A binder at this site had to deal with exposed charges of both signs, set among prolines and small hydrophobic patches on loops and short stretches of helix. Covering such a surface costs its polar groups their water, so they need suitable partners in return. The target was a GntR family transcriptional regulator/aminotransferase from the Pseudomonas syringae group, possibly just one domain of it, and the binder was an antibody Fv.

Target sequence: MQSVQQRLISQQVKTQRSLLARGWKFDIAPQGGIFIWVYHPDLPDLQPFMNKLEQHKILLMPGSAFSVSRDYQRYARINCTHFSETVEEHFSV

Starting design: VH: EVKLVESGEGLVKPGGSLKLSCAASGFTVKKSVMSWVRQTPEKRLDWVAYINSYINVIYYADTVKGRFTISRDNARNTLYLQMSSLKSEDTAMYYCTRRWYSGSGQLKYVWGTGTTVTVSS VL: DIVMTQSQKFMSTSVGDRVSVTCKASQNVNDVVAWYQQKSGQSPKVVIYSASTRLSGVPDRFTGSGSGTDFTLTISNVQSEDLAEYFCHQSFYYPYTFGGGTKLEIK

The two are predicted to dock like this:
Amino acid sequence: MQSVQQRLISQQVKTQRSLLARGWKFDIAPQGGIFIWVYHPDLPDLQPFMNKLEQHKILLMPGSAFSVSRDYQRYARINCTHFSETVEEHFSV
Amino acid sequence: EVKLVESGEGLVKPGGSLKLSCAASGFTVKKSVMSWVRQTPEKRLDWVAYINSYINVIYYADTVKGRFTISRDNARNTLYLQMSSLKSEDTAMYYCTRRWYSGSGQLKYVWGTGTTVTVSS
Amino acid sequence: DIVMTQSQKFMSTSVGDRVSVTCKASQNVNDVVAWYQQKSGQSPKVVIYSASTRLSGVPDRFTGSGSGTDFTLTISNVQSEDLAEYFCHQSFYYPYTFGGGTKLEIK
């Protein structure tokens, strides 16, 4: 029987593959779990992107919620279990 | 095939106005990331304006802010640069450009062939 | 604004040689640097992006290196068709900025 862990790893890989195809990059985050940290090389600030997602009822955790440093404003945290085909299309930037 | 064709070249006096067009084919400007870039007679490349239509971001270089307006016409699949209050330092070859990611995640670029703007008394 | 400085305005070389074009950013731009090639009478085209990633169709003799503030485009086994001007470009911060260019001449 496939474990819950194996299904979560599969979903994480699928999420990463979709984001890579759209130019997103990953930061090194704590291993394990359902979350990944992402940024896009050409976007110095993700707030306009986060605002666009909110219009479609999609909310991500912004990196700025974890630090006052402006370096984190280009990062966001994605919950891979919520990353569906309809969500992934909004990550074209 | 992705293709960009600029038009609207002109000779104008300082203080004048000109509108450049960039006709796009092979993609829709409504779902794109595009820029205007210019090359001066001294061969310096200056980024002029940027539009990211996925996230509704427009950004201008400080040297043109308030004088130039980037816009798009989705029905005609065309990008525009409206230039006003033109100065001699705006004399350049103007290119429109697009970047995108292929299905394999490879980054792609296209530049048009350019259109010339000359600002001279 | 981030100033991208190419201190070498002109470089002369011979077919078969190795040349390096350098670019220095006034602030850290991570690896978000591209190298453009412009041949006479043509629009610029990208040959390297993300500091070291070659665009599809660019010969293996073109390599990019560096991160942070110091970047290098190296052309090994230079060919006559490499006669061009080369520009670095950062897109890490608005406004995006170009280097002043380095013109490569083949003897």

All structures and binding effects here were computed rather than measured, and they may be mistaken. Numbering runs sequentially along each chain, with no antibody scheme applied. Binder residues are marked heavy or light, and all others belong to the target. Each design was made from, and compared with, the best so far, which I call the template.

Heavy Y101W, in CDR-H3, was predicted to be strongly deleterious. The tyrosine had rested against R22, G23 and H40, and with tryptophan the complex could not be modelled reliably. The larger ring may have been hard to accommodate there.

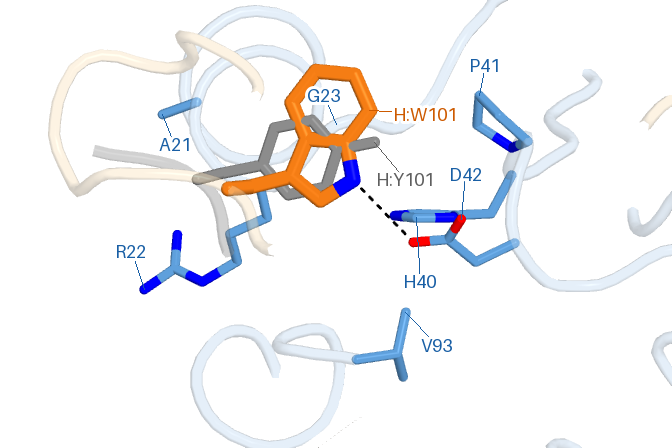
Heavy Y101W near target R22, G23 and H40, with the old side chain gray, the new one orange and target residues blue, as in all close-ups. Each close-up shows one of several predicted models, with close polar atoms joined by dashes; the text follows the consensus of the predictions, so the two can differ.

For heavy N56D, in CDR-H2, the predicted effect was positive. The asparagine had only grazed K52, on a target helix, whereas the aspartate formed a salt bridge with it. Adding a complementary charge with almost no change in shape probably explained the gain. This design became the template.

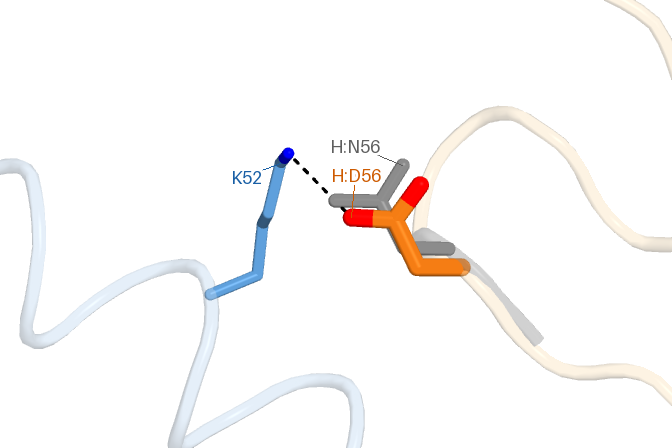
Heavy N56D with target K52.

Light F92V, in CDR-L3, was predicted to be highly deleterious. The phenylalanine had lain against R74 and hydrogen-bonded to it through the backbone, and the variant had no dependable binding geometry. A short, branched valine presumably could not replace the broad face that a ring offers an arginine.

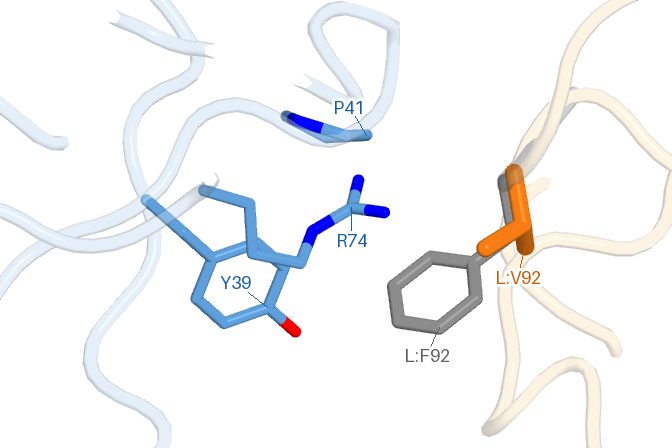
Light F92V, laid onto the earlier design's pose, with target Y39, P41 and R74.

Combining light D31N, in CDR-L1, with light F92H had a large negative predicted effect. The first removed the charge that paired with K25, and the second put a smaller, more polar ring at the position facing R74. No trustworthy complex emerged, and either mutation could have been responsible.

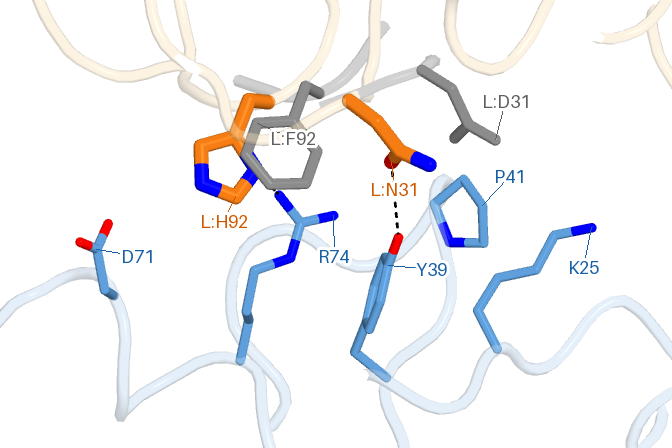
Light F92H and D31N with target K25, Y39 and R74.

Heavy S102E, in CDR-H3, was predicted to be beneficial. The serine had brushed A21, and the glutamate made no persistent contact with the target, so the contacts did not explain the improvement. It joined heavy N56D in the template.

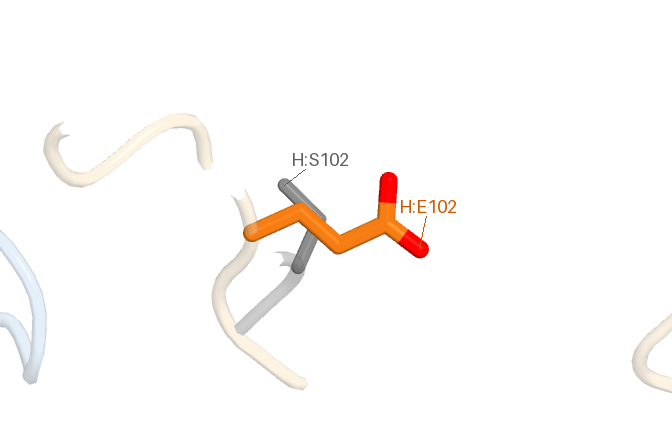
Heavy S102E, with no target residue close enough to be drawn.

On this template, heavy Y101W was again predicted to be strongly deleterious. This time the tryptophan could be placed, against the same R22, G23 and H40 as the tyrosine. Heavy R99 gained packing against D42, but heavy I55 lost touch with L43. Fitting the bigger ring may have shifted the rest of the interface.

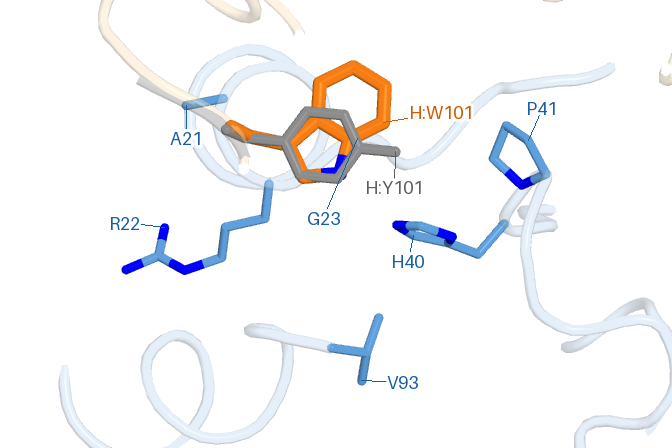
Heavy Y101W with target R22, G23 and H40.

Light Y96F, in CDR-L3, was predicted to be neutral. Removing the hydroxyl cost a hydrogen bond to the D42 backbone, but the ring stayed against that residue. Meanwhile heavy Y50 gained packing and a hydrogen bond with D42, and light Y93 bonded to D71, which may have compensated. The template kept its tyrosine.

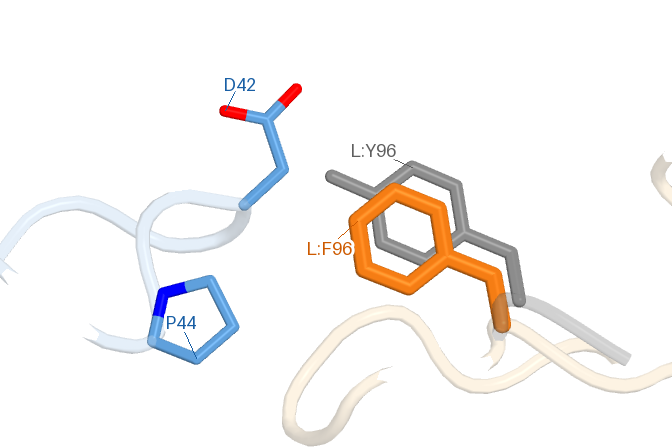
Light Y96F with target D42 and P44.

The predicted effect of heavy K31Y, in CDR-H1, was sharply negative. The lysine had no lasting contact with the target, yet the tyrosine variant could not be positioned with any certainty. No lost contact accounted for this.

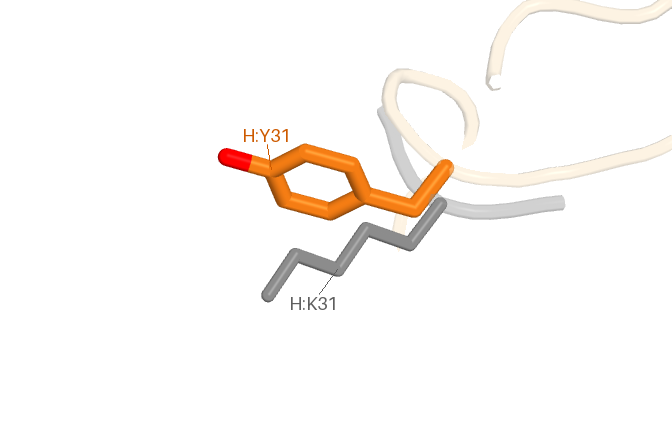
Heavy K31Y, with no target residue near enough to be shown.

Heavy R99V, in CDR-H3, was predicted to be severely deleterious. The arginine had formed a salt bridge with D42 and a hydrogen bond to the V93 backbone, linking two separate parts of the target. Valine has neither the reach nor the polarity for this, which probably explained why no reliable complex was found.

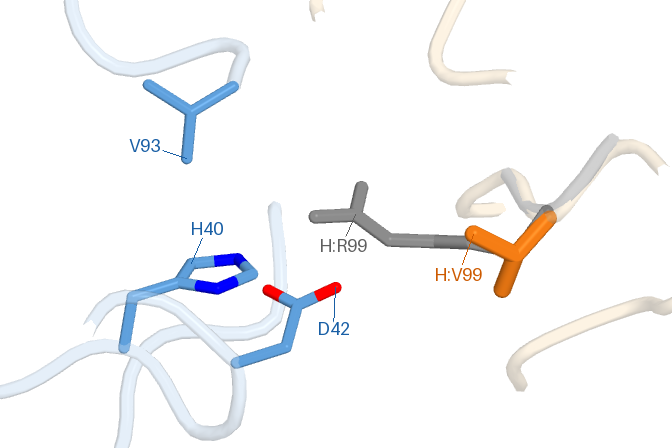
Heavy R99V, laid onto the earlier design's pose, with target H40, D42 and V93.

Heavy V33L in CDR-H1, together with heavy S104G in CDR-H3, was predicted to be strongly deleterious. The valine had skimmed V93, while the leucine pressed against D42, and the glycine gave up the serine's faint contact with L20 and A21. Heavy R99 and light Y96 lost their hydrogen bonds to the target backbone, though heavy Y50 and light Y93 gained bonds to the D42 backbone and D71, respectively. Crowding around D42 or a looser CDR-H3 could each have contributed.

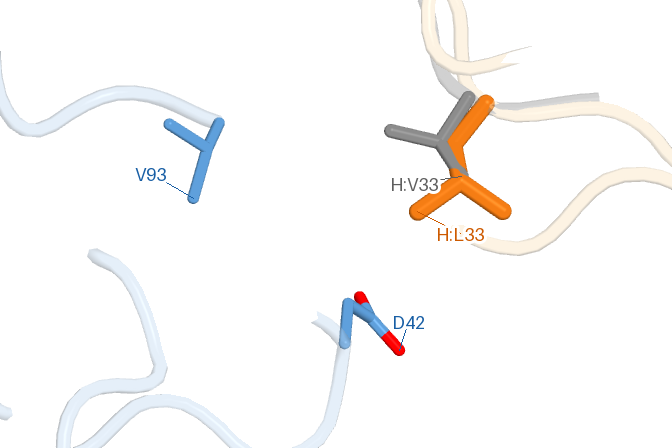
Heavy V33L with target D42 and V93.

For light S91T with light Y94L, both in CDR-L3, the predicted effect was positive. In the template the serine only just reached P41 and D42, but the threonine sat against D42 and made a backbone-to-backbone hydrogen bond with it. The leucine preserved the tyrosine's contact with P44. Heavy Y50 also gained packing and a hydrogen bond with D42, and heavy Y59 settled against P44. The target loop seemed more closely held, although neither mutation could be credited alone. Both entered the template.

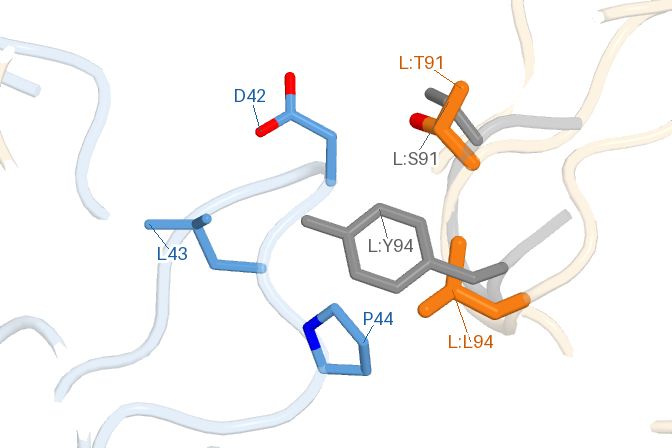
Light Y94L and S91T with target D42, L43 and P44.

Heavy I55L, in CDR-H2, had a large negative predicted effect. Leucine kept the isoleucine's contacts with L43 and F49 and also reached K52. However, heavy Y54 left S92 and met K52, and heavy Y50 traded its hold on D42 for a bond to that residue's backbone, while heavy R99 gained packing there. Moving the side-chain branch apparently disturbed the neighbours, suggesting that shape mattered as well as hydrophobicity.

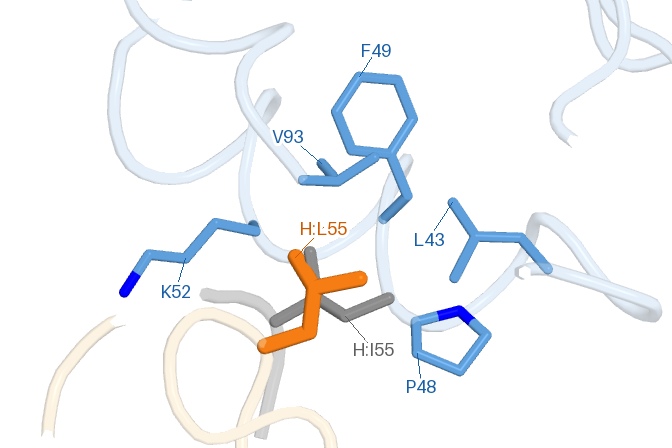
Heavy I55L with target L43, F49 and K52.

Heavy Y54E in CDR-H2, paired with light D31T, was predicted to be highly deleterious. An acid replaced the ring that had covered S92 and V93, and threonine removed the charge facing K25. The complex could no longer be placed reliably. Both pairs that neutralized light D31 had now fared badly, but neither isolated its role.

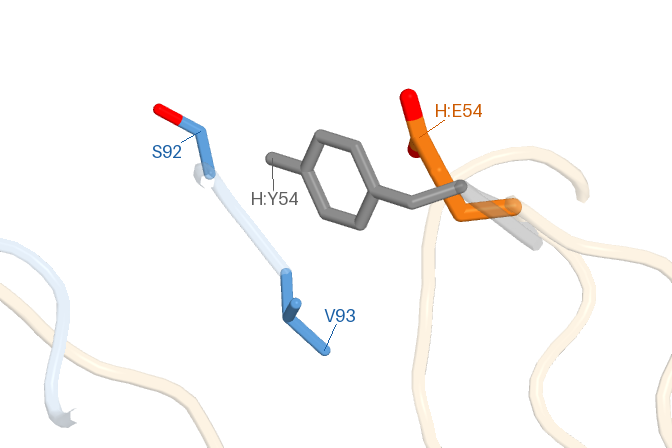
Heavy Y54E with target S92 and V93.

The predicted effect of heavy Y59L, in CDR-H2, with heavy Y101T was strongly negative. These tyrosines had covered P44 and the R22, G23 and H40 patch, respectively, and without them no credible complex was obtained. The smaller side chains probably supplied too little surface at one or both sites.

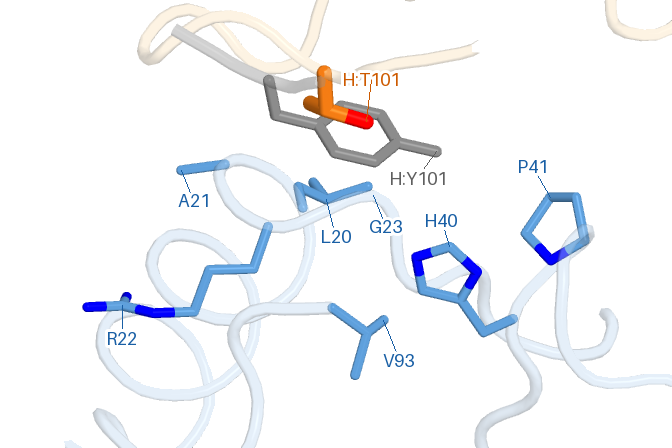
Heavy Y101T with target R22, G23 and H40.

Heavy S104F was predicted to be neutral. Like the serine, the phenylalanine merely brushed L20 and A21, so this edge of CDR-H3 seemed to have room for a ring but little use for it. The template was unchanged.

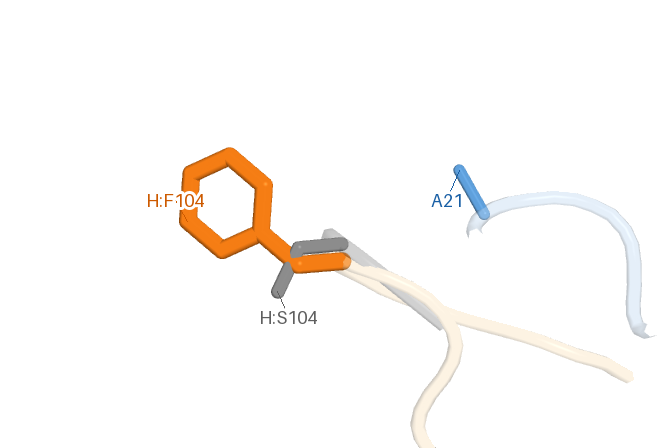
Heavy S104F with target A21.

Heavy V57T with heavy Y59N, both in CDR-H2, was predicted to be deleterious. The valine's packing against P48 faded to a slight touch, and the asparagine let go of P44. Heavy Y50 also lost its hydrogen bond to D42, and light F92 its contact with Y39. Polar side chains probably suited these proline rings less well, though the two effects could not be separated.

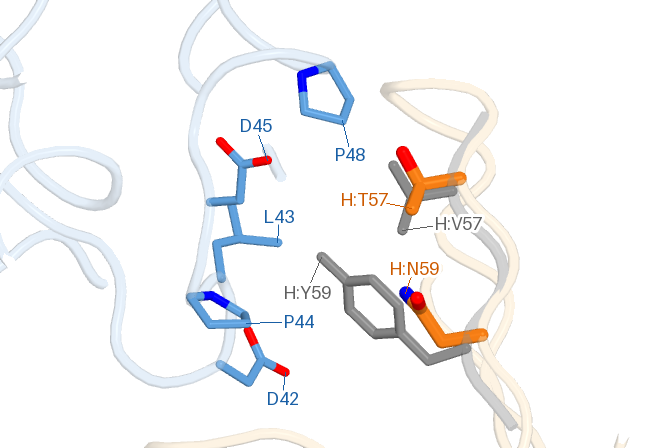
Heavy Y59N and V57T with target P44 and P48.

The best design overall carried heavy N56D and S102E with light S91T and Y94L. It was predicted to be a large improvement on the start, and its interface was modelled with confidence.

Final design: VH: EVKLVESGEGLVKPGGSLKLSCAASGFTVKKSVMSWVRQTPEKRLDWVAYINSYIDVIYYADTVKGRFTISRDNARNTLYLQMSSLKSEDTAMYYCTRRWYEGSGQLKYVWGTGTTVTVSS VL: DIVMTQSQKFMSTSVGDRVSVTCKASQNVNDVVAWYQQKSGQSPKVVIYSASTRLSGVPDRFTGSGSGTDFTLTISNVQSEDLAEYFCHQTFYLPYTFGGGTKLEIK

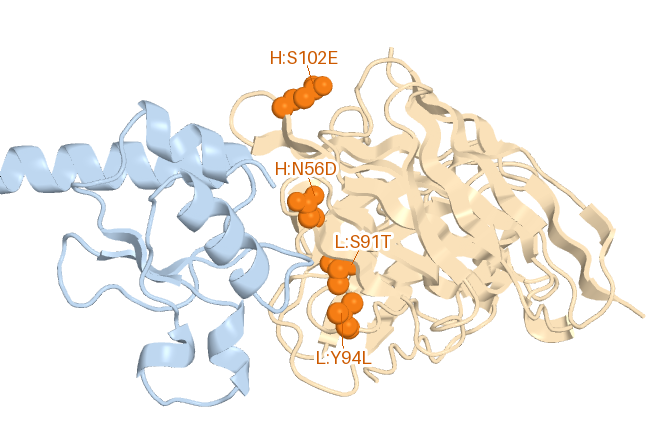
The whole final complex, with the target pale blue, the binder pale orange and side chains that differ from the start as orange spheres.

The predictions favored a binder built around the target's D42 loop. Heavy R99 supplied the countercharge, while heavy Y50, light T91 and light Y96 added packing and hydrogen bonds, although the light Y96 hydroxyl was dispensable. Acids suited the target's lysines, with heavy D56 facing K52 and, on less direct evidence, light D31 facing K25. Glutamate was also favored at heavy 102, for no evident reason.

Around these charges, the predictions favored well-fitted nonpolar surface: tyrosine at heavy 101 against R22, G23 and H40, phenylalanine at light 92 against Y39 and R74, and isoleucine at heavy 55 against L43 and F49. The best design also covered S92 and V93 with heavy Y54, P48 with heavy V57, and P44 with heavy Y59 and light L94, though these positions were only varied in pairs. The predictions argued against removing paired charges, making the proline contacts polar, or placing tryptophan at heavy 101, leucine at heavy 55, valine at light 92 or tyrosine at heavy 31.